# Designing a minibinder for the loops of a But2 domain protein

How can a helical binder cover greasy side chains while satisfying the acidic groups and exposed backbone beside them? That is the problem posed by a patch of loops on the target, the ubiquitin 3 binding protein But2 C-terminal domain-containing protein from Polyporales. All structures and changes in binding described here are predicted, not measured.

Target sequence: MQLKFGYLFPLVSVVSALVGHAASVPTKRQYVVPSHGSIVAPSGNASIVPGAIFDFDFDSINYCESGYEPITVWLLEQEPTDADVTSDGVFPNGTYLYNFGEWLIPNFGLPAEQTPPPPPSTLTMPDFSTAAFGGLIFSNATLYLAVIETYMDCPGYVAKEYGLSSTPIIYNPIPSA

Starting 74-residue minibinder: QRLGPSPEEKAMTKELVPMLLESPQNPEVRERLKEKVAALAEAAAGGKEFSMKFLNFIRYLEKEVAKQEAAAAQ

Folding the sequences together gives this model.
Amino acid sequence: MQLKFGYLFPLVSVVSALVGHAASVPTKRQYVVPSHGSIVAPSGNASIVPGAIFDFDFDSINYCESGYEPITVWLLEQEPTDADVTSDGVFPNGTYLYNFGEWLIPNFGLPAEQTPPPPPSTLTMPDFSTAAFGGLIFSNATLYLAVIETYMDCPGYVAKEYGLSSTPIIYNPIPSA
Amino acid sequence: QRLGPSPEEKAMTKELVPMLLESPQNPEVRERLKEKVAALAEAAAGGKEFSMKFLNFIRYLEKEVAKQEAAAAQ
């Protein structure tokens, strides 16, 4: 369900010089914050063959006071927005194609944990045409690889917050010529 | 953004991380870590300029030492 938050803010006609202006008042209380890492690999619109192993490289900026940052990695049919992420930091069942897993990124030079380990340097793309996935046929389709970061112990004592990064990829590309 | 620690802050981090890893099992190391972290926190409060990353690390260490002390008091 797509929510339209268009233009309700322009209706605030009289705003005293308050710290935080209209942005601090009926703001979308979002669990997803503007700060997030970046997906270094795969590059935007990278062609990925069903069943293939592909490079994964996520650059976290982890600005909070936690020693480890959980991330989860997802594949979607449509570009995700902040509103698509629940207060538990997930995409709801039925809104994504595949969940690659969950990992912990060490902060501050701390040693890697083992349960779960750091993100792998590669992932394997599902082959949706198999019976396990209902025999879905995607041809030269733009899908979206997304990373949700979980931020804990951020300055300002807020509850858990999340970062959302995504990049388009081309699933099952049409061979050249 | 000012996330990047200075070379001095990187060196302090390389010193402090091993102390943190040993401190759950070594009360003497835990006490020394607590003293170092308290001194850094006091310097920050007194106006010493640290990177945002290093300030967050100091805060993290304070919380970890407090958890270790609570566990040791059991």

At the start, binder helix 1 rests Val17 against target Leu110 and Leu21 against target Pro111. Binder helix 3 presents Lys53, Asn56, Phe57, Arg59, Tyr60 and Lys63 to the loops around target Glu65 and Phe108. Each candidate makes one binder mutation in the best design so far and is compared with it.

## Candidate 1: Asn56Ser

If the binder carries Asn56Ser, does its binding get stronger?

Prediction: Yes, it gets stronger.

Asn56 hydrogen-bonds to the backbone of target Tyr63. Serine bonds to target Glu65 instead, still touching Glu65 and Phe108. Binder Lys53 loses its contacts, while binder Lys63 gains hydrogen bonds to the target backbone at Cys64, Glu65 and Asp153. The smaller side chain may let helix 3 settle differently against the loops. Asn56Ser is carried forward.

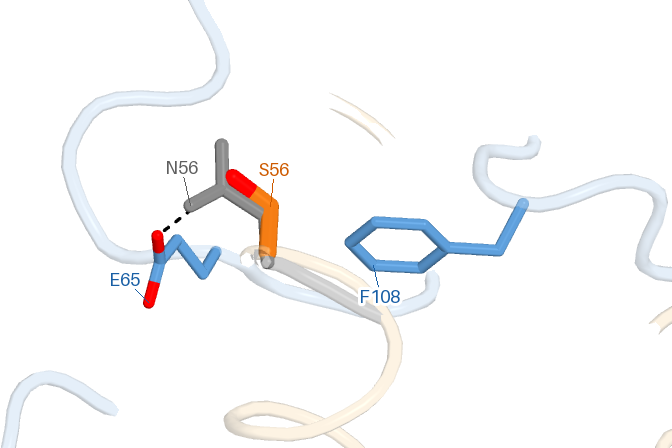
Asn56Ser, with the old binder laid onto the new pose, shows the old side chain in gray, the new in orange, and target Glu65 and Phe108 in blue. The close-ups each come from a single predicted structure, whose polar contacts are dashed; some don't hold up in repeat predictions, and the text doesn't count them.

## Candidate 2: Phe57Gln

Is the effect of Phe57Gln on affinity positive, negative or null?

Prediction: Essentially null.

Phe57 lies against target Phe108. Glutamine keeps that contact and adds a hydrogen bond to the same residue's backbone. Binder Val17 also reaches target Gly109, but binder Ser56 stops packing against target Glu65. The gains and losses may cancel, and Phe57 stays.

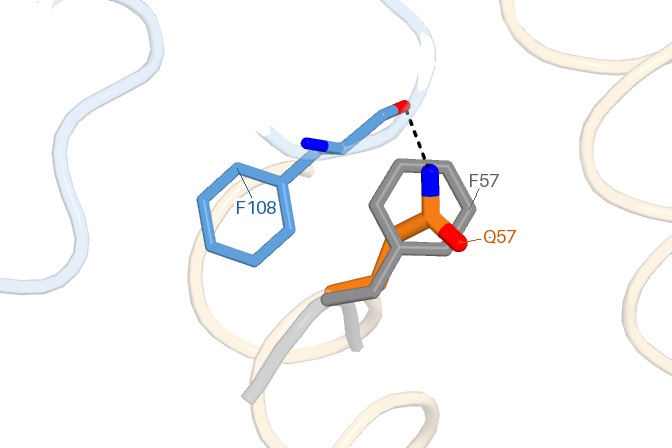
Phe57Gln is shown beside target Phe108.

## Candidate 3: Lys63Phe

What is the binding outcome of Lys63Phe?

Prediction: No meaningful shift.

Lysine's hydrogen bonds to the target backbone give way to a ring lying against target Asp153, Cys154 and Pro155. Binder Lys67 also loses a salt bridge to target Asp153. The new packing seems only to repay the lost polar contacts, so the mutation is not kept.

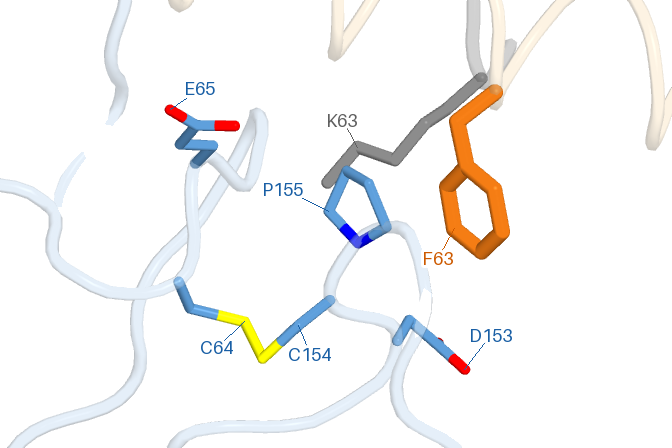
Lys63Phe is shown with target Cys64, Glu65, Asp153, Cys154 and Pro155.

## Candidate 4: Arg59Ser

After the Arg59Ser mutation, does binding go down?

Prediction: Yes, it goes down sharply.

In the best design so far, Arg59 on helix 3 lies along target Glu65 and forms a salt bridge with it. Serine offers only a hydrogen bond. A short, neutral side chain probably cannot replace arginine's charge and contact surface. Arg59 stays.

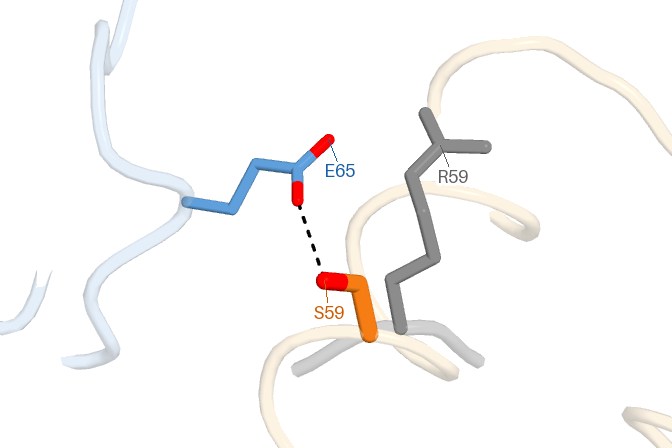
Arg59Ser is shown beside target Glu65.

## Candidate 5: Lys63Gln

Would Lys63Gln make binding stronger?

Prediction: No, it would weaken instead.

Glutamine touches target Pro155 but makes none of lysine's backbone hydrogen bonds, and the salt bridge from binder Lys67 to target Asp153 again disappears. It appears to pay the same price as phenylalanine with less packing in return. The mutation is dropped.

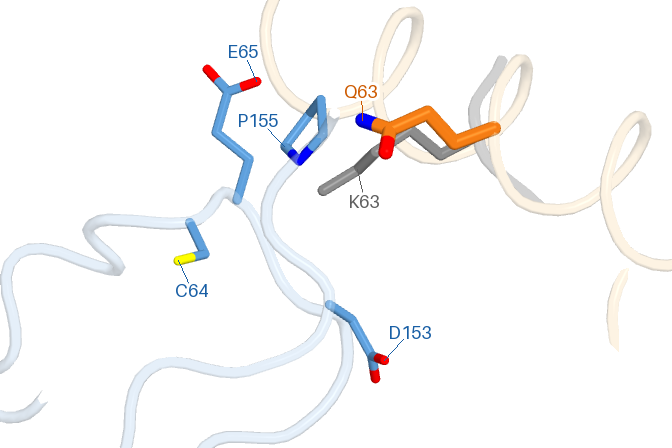
Lys63Gln is shown with target Cys64, Glu65, Asp153 and Pro155.

## Candidate 6: Leu21Glu

Is the effect of Leu21Glu on affinity positive, negative or null?

Prediction: Strongly negative.

Both leucine and glutamate reach from helix 1 to target Pro111, so the contacts alone do not explain the loss. One possibility is the cost of drawing a carboxylate out of water against a proline ring, which offers it no polar partner. Leu21 stays.

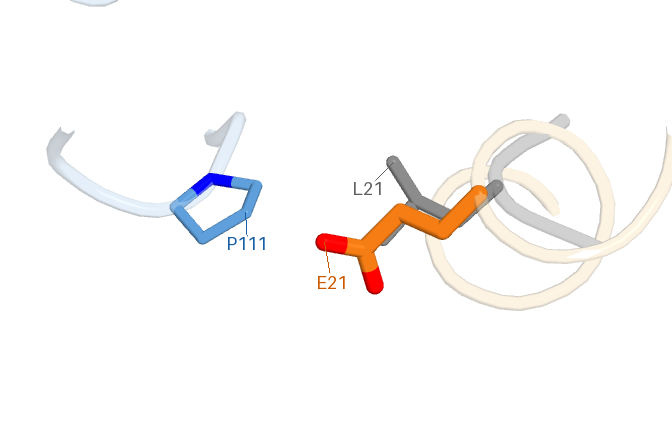
Leu21Glu is shown beside target Pro111.

## Candidate 7: Lys63Tyr

What is the binding outcome of Lys63Tyr?

Prediction: An improvement.

Like phenylalanine, tyrosine trades lysine's backbone hydrogen bonds for packing against target Asp153, Cys154 and Pro155. It also hydrogen-bonds to Asp153, while binder Lys67 keeps its salt bridge and now packs against that aspartate too. The two rings differ only by a hydroxyl, which suggests that this group tips the balance. Lys63Tyr is carried forward alongside Asn56Ser.

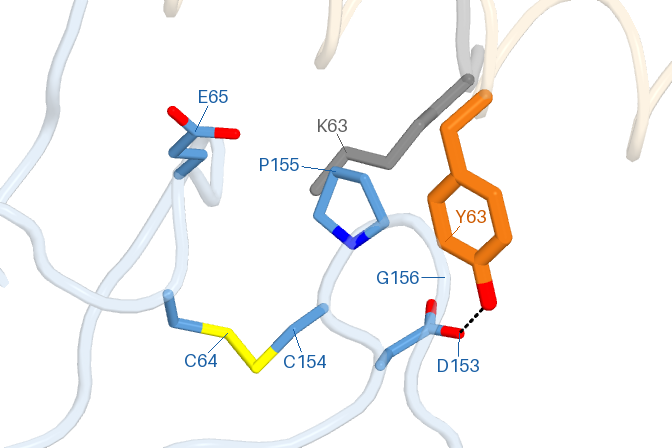
Lys63Tyr is shown with target Cys64, Glu65 and Asp153 through Gly156.

## Candidate 8: Leu21Phe

Does binding go down after Leu21Phe?

Prediction: Yes, it falls a long way.

Leucine sits against target Pro111, but the phenylalanine variant cannot be placed reliably on the target, so its contacts are unknown. Since both residues are hydrophobic, size or shape probably matters here as well. Leu21 stays.

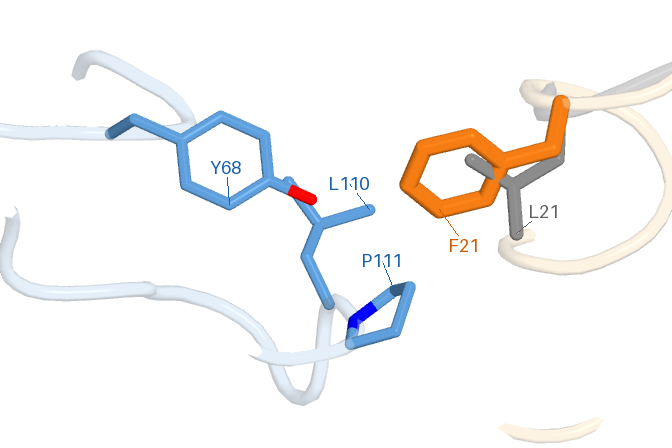
Leu21Phe is laid onto the earlier design's pose near target Tyr68, Leu110 and Pro111.

## Candidate 9: Ser56Tyr

If the binder carries Ser56Tyr, does it bind more strongly?

Prediction: No, it binds much more weakly.

Tyrosine still touches target Glu65 and Phe108 but loses serine's hydrogen bond to Glu65. Asparagine also lacks that bond and fares worse than serine, so this position seems to suit a small residue with its hydroxyl close to the helix. Ser56 stays.

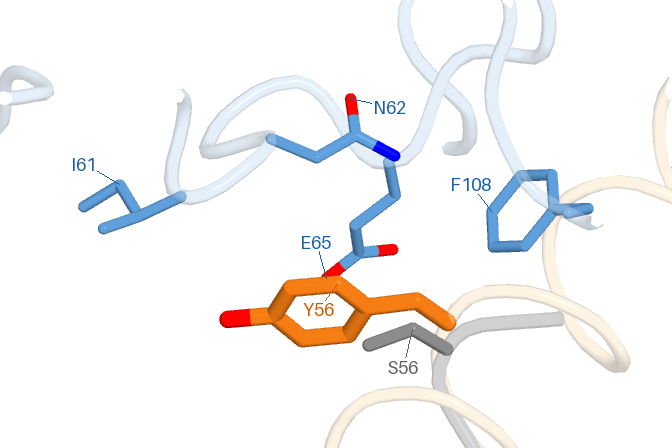
Ser56Tyr is shown with target Ile61, Asn62, Glu65 and Phe108.

## Candidate 10: Tyr60Glu

Does Tyr60Glu have a positive, negative or null effect on affinity?

Prediction: Negative, by a wide margin.

Tyr60 on helix 3 spans two target loops, touching Ser66 and Gly67 in one and Phe108 and Leu110 in the other. With glutamate, no dependable arrangement of the complex emerges. Losing the ring is a likely cause, and negative charge near target Glu65 may add to the cost. Tyr60 stays.

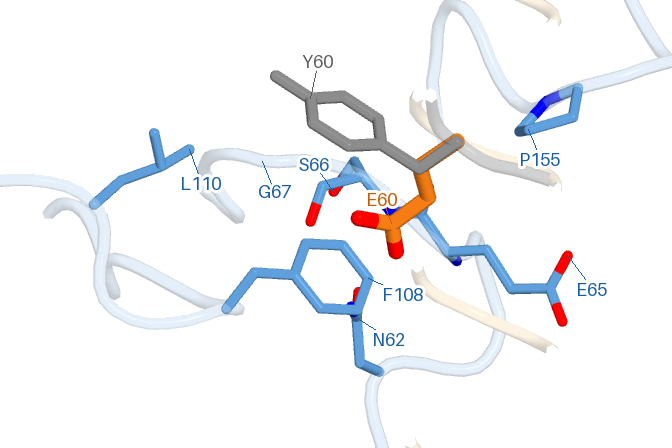
Tyr60Glu is laid onto the earlier design's pose among target residues including Glu65, Ser66, Gly67, Phe108 and Leu110.

## Candidate 11: Phe57Leu

What does Phe57Leu do to binding?

Prediction: It brings no meaningful shift.

Leucine takes over phenylalanine's contact with target Phe108. Glutamine is tolerated too, so this contact apparently does not require an aromatic ring. With nothing gained, Phe57 stays.

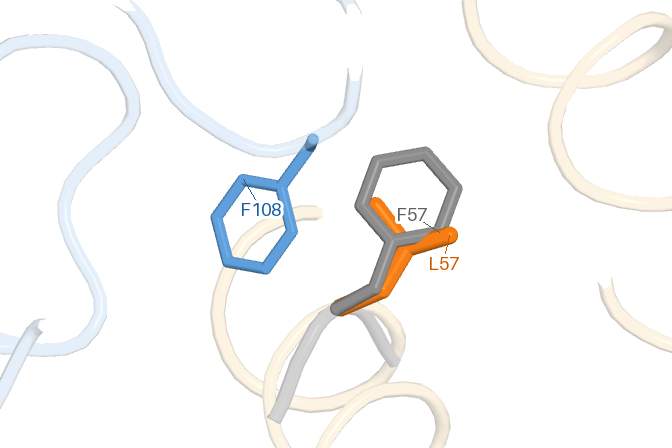
Phe57Leu is shown beside target Phe108.

## Candidate 12: Tyr60Asn

After the Tyr60Asn mutation, does binding go down?

Prediction: Yes, it drops steeply.

The ring that covers target Ser66, Gly67, Phe108 and Leu110 is removed, and the binder's placement again becomes uncertain. Asparagine is neutral, so charge cannot explain both losses at this position. The likelier common cause is the absence of tyrosine's broad surface. Tyr60 stays.

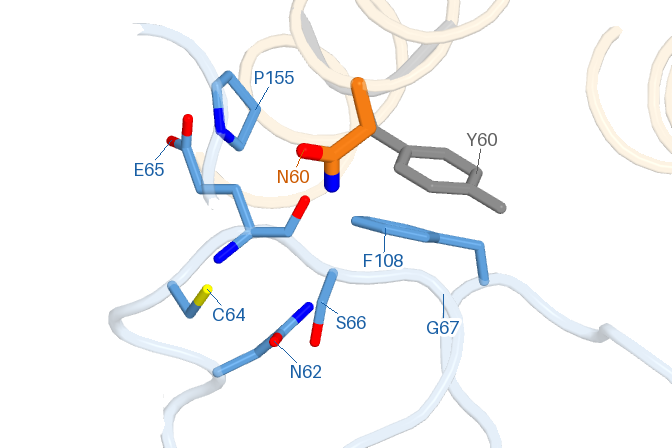
Tyr60Asn is laid onto the earlier design's pose among target residues including Glu65, Ser66, Gly67 and Phe108.

## Candidate 13: Lys67Arg

Would a binder carrying Lys67Arg hold the target more tightly?

Prediction: No, its hold would weaken greatly.

Lys67, late in helix 3, touches target Asp153 and forms a salt bridge with it. Arginine makes no lasting target contact, and binder Tyr63 loses its hydrogen bond to that aspartate. Binder Glu64 no longer sits near the like charge of target Asp153, but any relief seems insufficient. Positive charge alone is apparently not enough, perhaps because arginine's larger tip fits poorly. Lys67 stays.

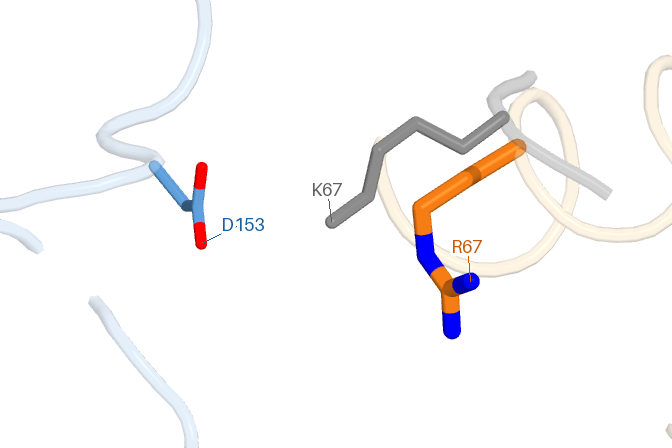
Lys67Arg is shown with target Asp153.

## Candidate 14: Val17Glu

Is the effect of Val17Glu on affinity positive, negative or null?

Prediction: Strongly negative.

Val17 on helix 1 makes a hydrophobic contact with target Leu110. The glutamate variant yields no trustworthy bound structure, so any explanation is tentative, but a longer, charged side chain is plausibly a poor partner for leucine. Val17 stays.

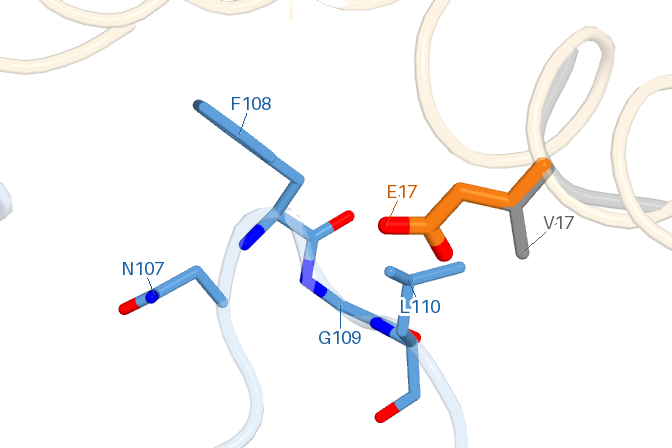
Val17Glu is laid onto the earlier design's pose near target Asn107, Phe108, Gly109 and Leu110.

## Candidate 15: Lys67Leu

What is the binding outcome of Lys67Leu?

Prediction: A large reduction.

Leucine cannot form lysine's salt bridge to target Asp153 and finds no stable contact of its own. As with arginine, that aspartate loses its hydrogen bond from binder Tyr63 and is no longer near binder Glu64. Both replacements suggest that lysine helps hold this end of helix 3 against the loop. Lys67 stays.

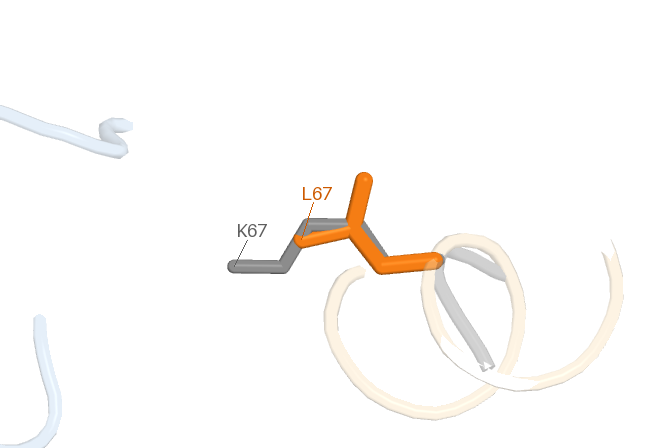
Lys67Leu is shown with the old binder laid onto the new pose and no target residue close enough to draw.

## What this target wants from a binder

The best design overall is candidate 7, Asn56Ser/Lys63Tyr. It is predicted to bind far better than the starting design, and its interface is modelled with confidence.

Final sequence: QRLGPSPEEKAMTKELVPMLLESPQNPEVRERLKEKVAALAEAAAGGKEFSMKFLSFIRYLEYEVAKQEAAAAQ

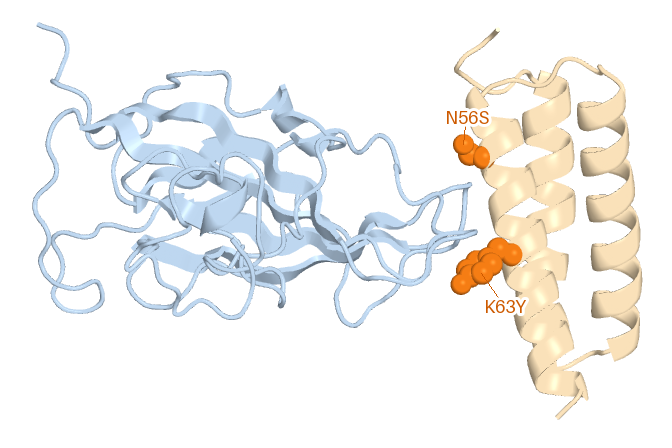
The final complex shows the target in pale blue and the binder in pale orange, with the Asn56Ser/Lys63Tyr side chains as orange spheres.

Against the target's hydrophobic loop, the predictions favor aliphatic side chains on binder helix 1: Val17 for target Leu110 and Leu21 for target Pro111. On helix 3 they favor the broad ring of Tyr60, which links that loop to target Ser66 and Gly67. Binder position 57 is more permissive, with phenylalanine, leucine and glutamine faring alike.

Each of the site's acidic residues is best served, in these predictions, by a hydroxyl-bearing side chain together with a positive one. Target Glu65 pairs with the binder's small Ser56 and its Arg59. Target Asp153 pairs with binder Lys67 and Tyr63, whose ring also covers target Cys154 and Pro155.

The predictions disfavor glutamate at binder positions 17, 21 and 60, bulky rings at 21 and 56, serine at 59, asparagine at 60 and glutamine at 63. They also disfavor replacing Lys67 with leucine, or even with arginine, despite its matching charge.